# Swapping side chains on a minibinder for a tRNA-specific adenosine deaminase

We began with a 78-residue minibinder that laid two helices against the tRNA-specific adenosine deaminase of a Chlorobiota bacterium. Every structure here was computed, and each verdict reflects a prediction about the interface, not a measured affinity.

The target sequence: MTSEHEQYHQYFMTLALEQARIAYDCGEVPIGAIIVHNGDVISSGYNKTEQLQQSSAHAEIEAIESACTYLGTRRLQNTQLYVTLEPCTMCAGAIILARIPTVIYGAKDVKSGAVHSLYTLLHDTRLNHQCTVIDNILAMESQALLSSFFTSLRSGTIKKSSDILKKI

The starting binder: MDEANAALINSIIKAVKFAKSSPRMQEEFINHFPSMVKRFFGPEDAKELKKRLEELKAEGPANDELIDRLLKALDELQ

The binder's first helix ran across the target's helical face, with A7, N10 and K14 at target E141, L8 on target R21, and A15, F18 and A19 around target Y11. From the second helix, M25 and F29 also met Y11, R24 and E28 lay near target D40, and H32, M36 and F40 gathered at target E18.

At each step, a script made one or more swaps in the baseline, meaning the best design so far. Swaps always name binder residues.

## Step 1: H32V

H32V was expected to hurt badly. In the second helix, the histidine had both rested against target E18 and hydrogen-bonded to it. Valine is shorter and has no polar side-chain atoms, so losing that bond is a plausible cause, although the variant could not be placed reliably enough to inspect. We kept the starting design.

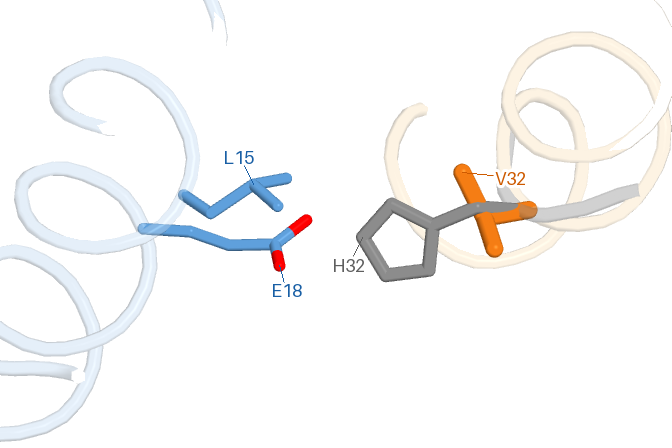
H32V laid onto the earlier pose near target L15 and E18, with the old side chain gray, the new one orange and target residues blue. Only one of the repeated predictions is pictured each time, with dashes for its possible hydrogen bonds; some don't hold up in repeat predictions, and the text doesn't count them.

## Step 2: K14R/R24H

The prediction for K14R/R24H was that it would hurt a great deal. Binder K14 had lain against target L138 and formed a salt bridge with E141, while binder R24 had paired with target D40. Arginine keeps lysine's charge in a different shape, whereas histidine is shorter than arginine and usually neutral. Either could have disturbed a salt bridge, but no trustworthy pose emerged, and both were dropped.

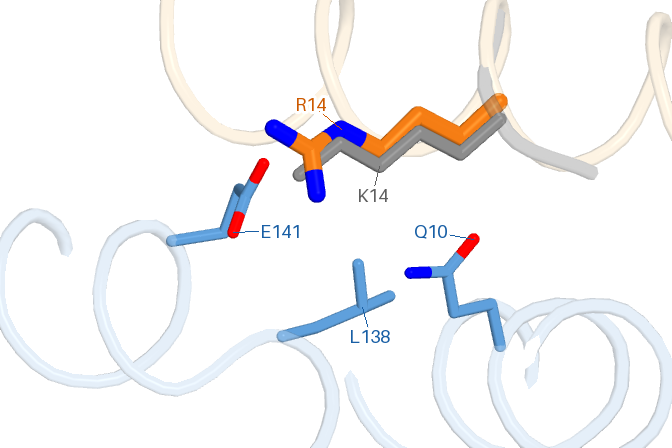
K14R with target Q10, L138 and E141.

## Step 3: S22H

S22H was expected to help greatly. The serine, in the loop between the binder's first two helices, had no lasting contact with the target. Histidine reached farther and hydrogen-bonded to target E4. Its ring can donate a hydrogen bond to a carboxylate, so the gain probably came from giving an idle position a partner. This became the baseline.

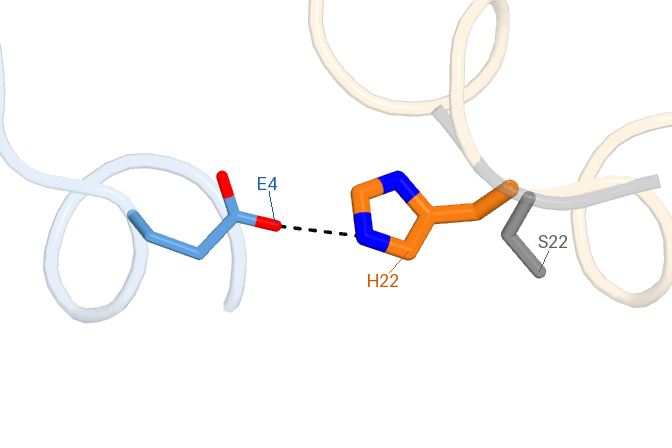
S22H with target E4.

## Step 4: S35R

With S35R, we could expect essentially no difference. Neither the serine nor the arginine at this second-helix position held a contact with the target, so the added length and charge apparently had nothing to work with. The baseline stayed as it was.

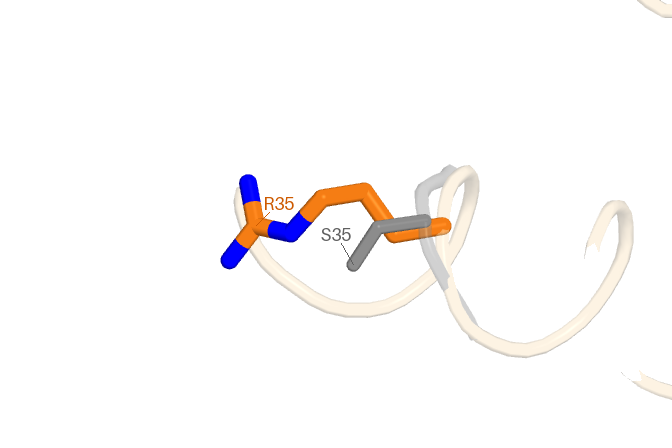
S35R, with no target residue close enough to be drawn.

## Step 5: E3P/M25K/F29Y

Together, E3P/M25K/F29Y were expected to hurt severely. Binder E3 had leaned on target A144, but proline only grazed S148. Binder M25 had covered target Y11 and F12, and lysine let go of both, while the tyrosine at 29 still met Y11 as phenylalanine had. Binder D2 gained a salt bridge to target R21 and binder A4 settled against that arginine, but H32 lost its packing on target E18.

Putting a charge where methionine had covered aromatic rings looked costly, though the three swaps could not be separated. None was kept.

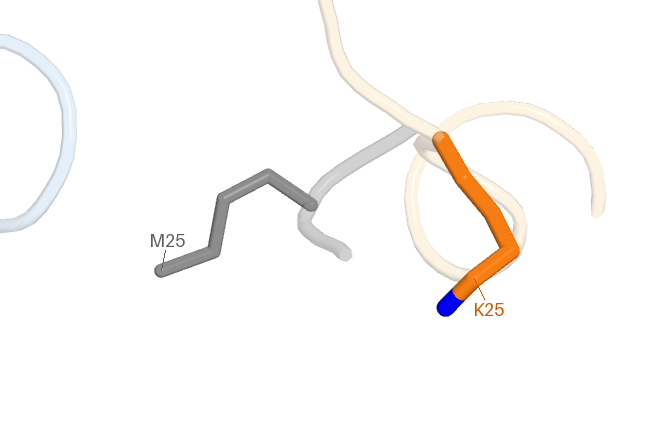
M25K, with the old binder laid onto the new pose and no target residue near enough to be drawn.

## Step 6: L8P/F40Y

L8P/F40Y was likely to hurt heavily, according to the prediction. Binder L8 had nestled against target L17 and R21, and binder F40 against target E18, R21 and I22. Proline tends to break a helix, and tyrosine adds a hydroxyl that needs room and a partner. With no dependable pose, both explanations remained conjecture, and we discarded the pair.

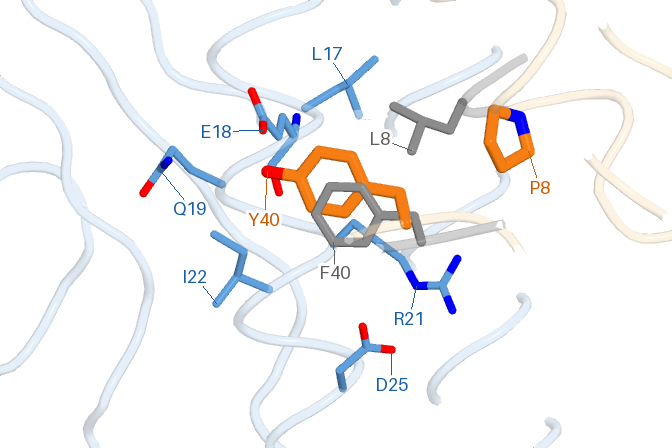
L8P/F40Y laid onto the earlier pose, with target L17, E18, R21 and I22 among the residues shown.

## Step 7: A15T

A15T was expected to hurt by a wide margin. The alanine, in the first helix, had sat against target Y11 and T14. Threonine still touched Y11 and now hydrogen-bonded to T14, and binder M25 picked up target Y8.

Those contacts alone did not explain the loss. Perhaps a branched side chain, also less comfortable in a helix, fitted this close approach poorly. Alanine stayed.

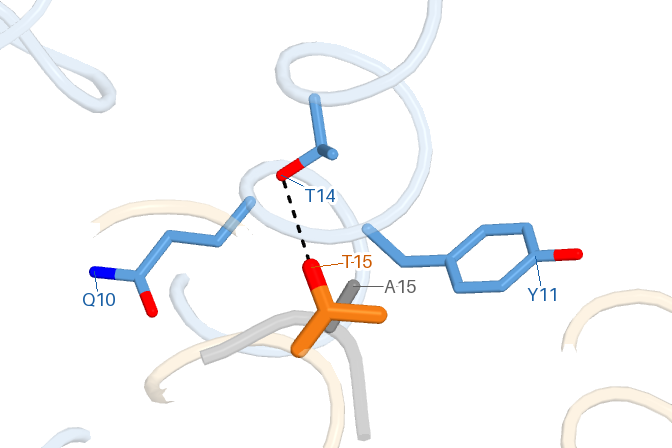
A15T with target Q10, Y11 and T14.

## Step 8: A7H

A7H, too, was expected to hurt considerably. Alanine had touched target E141, and histidine spread across M140, E141 and A144. Binder M25 gained a backbone hydrogen bond with target Y11, and binder E28 no longer sat close to target D40. However, binder E3 came off target A144 and binder A4 came off target Y24. The larger ring may have pried the beginning of the helix away, and we did not keep it.

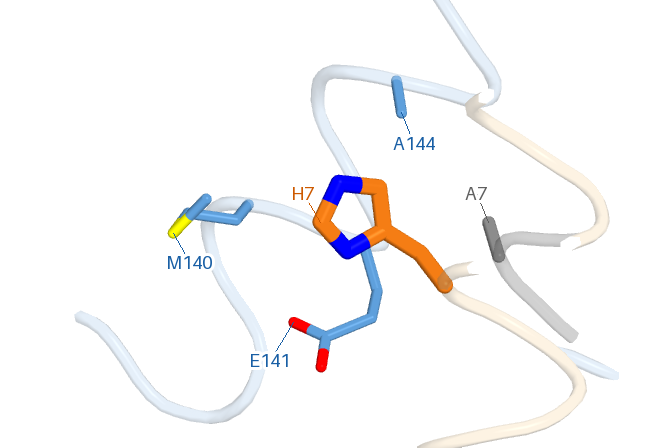
A7H with target M140, E141 and A144.

## Step 9: S11A/K14Y/H32V

The combination S11A/K14Y/H32V was expected to hurt sharply. At binder position 11, alanine preserved serine's packing and backbone hydrogen bond with target T14. Tyrosine at 14 stayed on target L138 but gave up the salt bridge to E141. Valine at 32 lost target E18 and merely brushed L15. Binder M25 again gained a backbone hydrogen bond with target Y11.

Since H32V had fared badly alone, it might have sufficed here, leaving the other swaps unjudged. The baseline held.

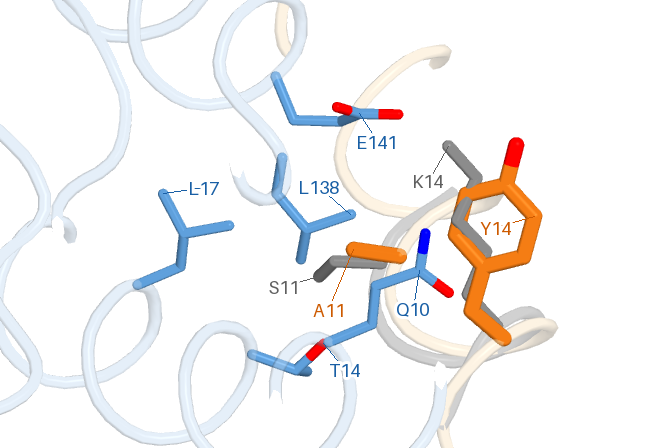
S11A and K14Y with target T14, L138 and E141 among their neighbours.

## Step 10: E3F

For E3F, the expectation was that it would hurt markedly. Near the start of the first helix, glutamate had rested on target A144, whereas phenylalanine only skimmed A144 and S148. The ring apparently found no pocket, and a negative charge that generally suits the beginning of a helix was gone. That modest change in contacts did not fully explain so large a loss. E3 remained.

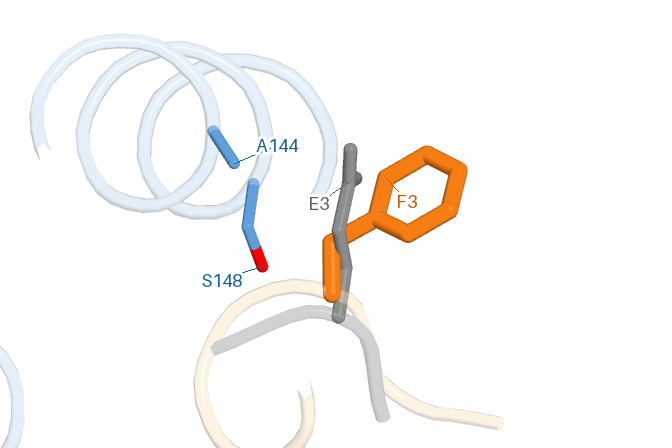
E3F with target A144 and S148.

## Step 11: E3Q/L8W

E3Q/L8W was expected to hurt substantially. Glutamine at 3 lost target A144 and found no replacement. Tryptophan at 8 retained leucine's partners, target L17 and R21, and added T14 and E18, while binder M25 gained the backbone hydrogen bond with target Y11. Yet binder A4 left target Y24, and binder K14 left target L138. Extra bulk may have displaced the helix, though the glutamine could have contributed. Neither was carried forward.

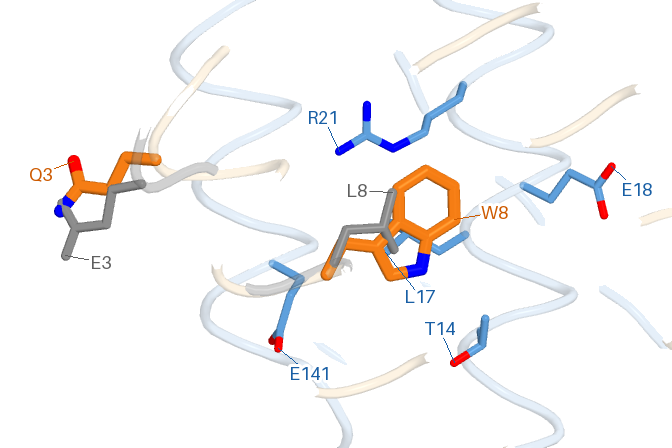
E3Q/L8W, with the old binder laid onto the new pose and target T14, L17, E18, R21 and E141 shown.

## Step 12: H32F

H32F was expected to hurt a lot. Phenylalanine lay against target L15, abandoning the packing and hydrogen bond that histidine had with E18. A ring was evidently not enough. Valine and phenylalanine differ in size, but both lack a side-chain hydrogen-bond donor, which suggested that histidine's polarity mattered. We kept H32.

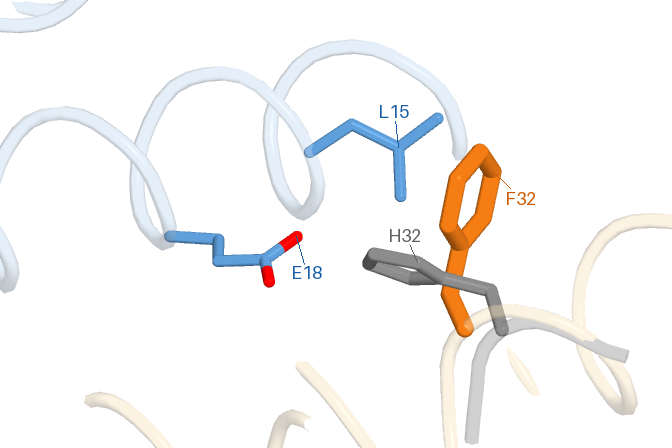
H32F with target L15 and E18.

## Step 13: N10S

N10S was expected to help. In the first helix, asparagine had simply lain against target E141. Serine kept that contact and added a hydrogen bond, presumably because its short side chain put the hydroxyl at a suitable distance from the carboxylate. It joined H22 in the new baseline.

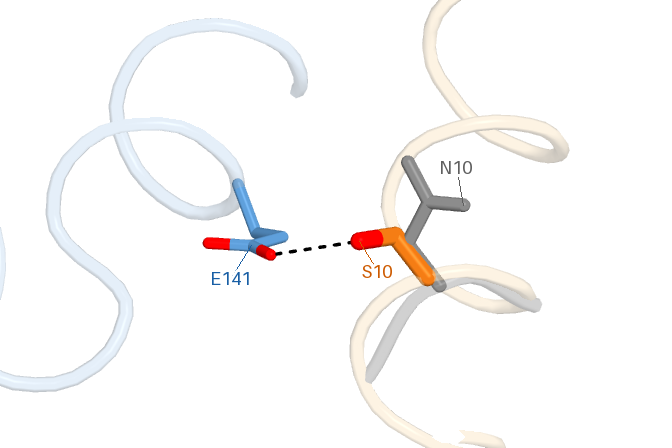
N10S with target E141.

## Step 14: S11A/S21R/S35R

Taken together, S11A/S21R/S35R were predicted to help. Alanine at 11 maintained the packing and backbone hydrogen bond with target T14, which needed no serine hydroxyl. At the end of the first helix, binder S21 had been out of contact, but arginine formed a salt bridge with target E4 and a hydrogen bond with target Q7. Position 35 still had no steady partner.

The long, positive side chain at 21 offered the most visible explanation, especially as S35R alone had been neutral. It was never isolated from S11A, however, and all three entered the baseline.

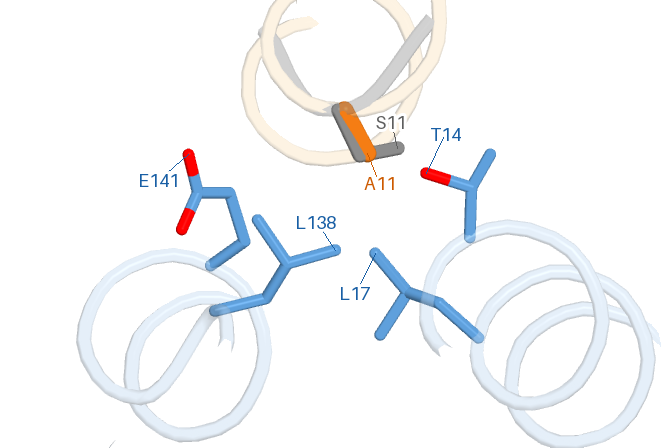
S11A with target T14, L17, L138 and E141.

## Step 15: A7Q

A7Q was expected to hurt badly. Binder A7 had sat against target E141, and with glutamine there the binder had no reliable placement. Both histidine and glutamine had now fared poorly at this position, suggesting little room for more than a methyl group. The baseline kept its alanine.

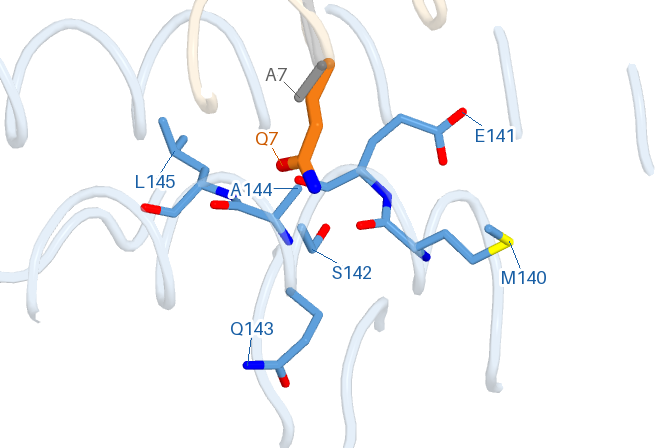
A7Q laid onto the earlier pose, beside the target stretch from M140 to L145.

## Step 16: F18L/H22N/M25E

We could expect F18L/H22N/M25E to hurt greatly. Binder F18 had spanned target E4, Q7, Y8 and Y11, binder H22 had bonded to target E4, and binder M25 had covered target Y11 and F12. The swaps removed a broad ring, shortened a hydrogen-bond donor and put a negative charge at an aromatic patch. The pose was too uncertain to say which mattered, and all were rejected.

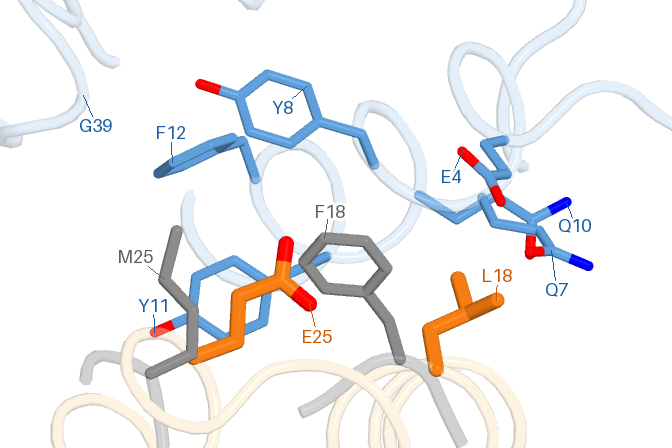
F18L and M25E with target residues including Y8, Y11, F12 and G39.

## Step 17: M25Y/E28P

M25Y/E28P was expected to help. Tyrosine preserved methionine's packing on target Y11 and F12 and added a hydrogen bond to the backbone of target G39. Binder E28 had placed its negative charge near target D40, and proline removed that charge while just grazing target Y11. Binder R24 also gained a hydrogen bond to the backbone of target N38 and settled against G39.

A better aromatic fit, relief of repulsion, or both could account for the gain. The pair was carried forward together.

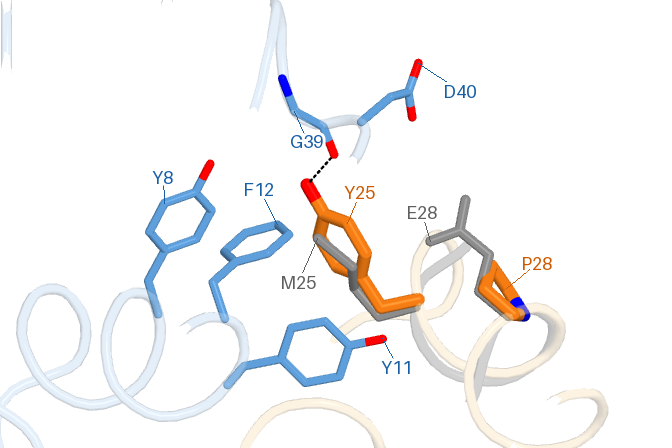
M25Y/E28P with target Y8, Y11, F12, G39 and D40.

## The resulting design

The best design carried N10S/S11A/S21R/S22H/M25Y/E28P/S35R. Its interface was confidently modelled, and together these swaps were expected to help greatly relative to the start.

Its sequence: MDEANAALISAIIKAVKFAKRHPRYQEPFINHFPRMVKRFFGPEDAKELKKRLEELKAEGPANDELIDRLLKALDELQ

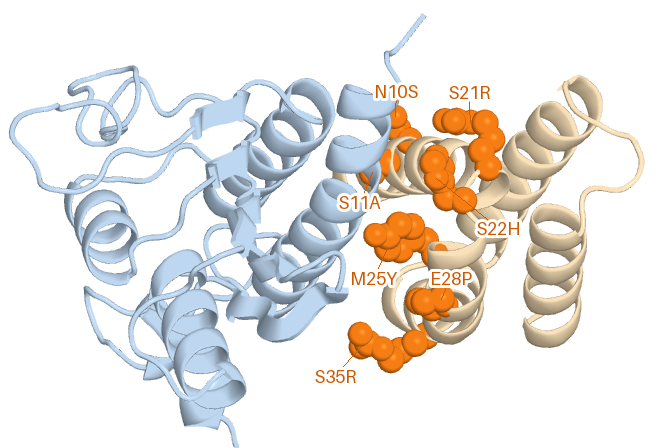
The whole final complex, with the target pale blue, the binder pale orange and the side chains that differ from the start as orange spheres.

## What this target wants

The predictions favored a nonpolar core around target Y11, supplied by binder A15, F18, A19, Y25 and F29, with L8 and F40 against target R21. At binder position 25, tyrosine offered both a ring and a hydroxyl, while charged residues appeared only in losing combinations.

Around that core, the predictions favored donors and positive charges facing the target's acidic residues: binder H32 at E18, S10 and K14 at E141, R21 and H22 at E4, and R24 at D40. Single swaps supported H32, S10 and H22 most directly.

Where the first helix ran close, the predictions favored small side chains, particularly alanine at 7 and 15. They argued against enlarging those residues, making position 32 nonpolar, or putting phenylalanine at 3. Less certainly, since the evidence came from combined swaps, they discouraged proline or tryptophan at 8 and a negative charge at 28, beside target D40.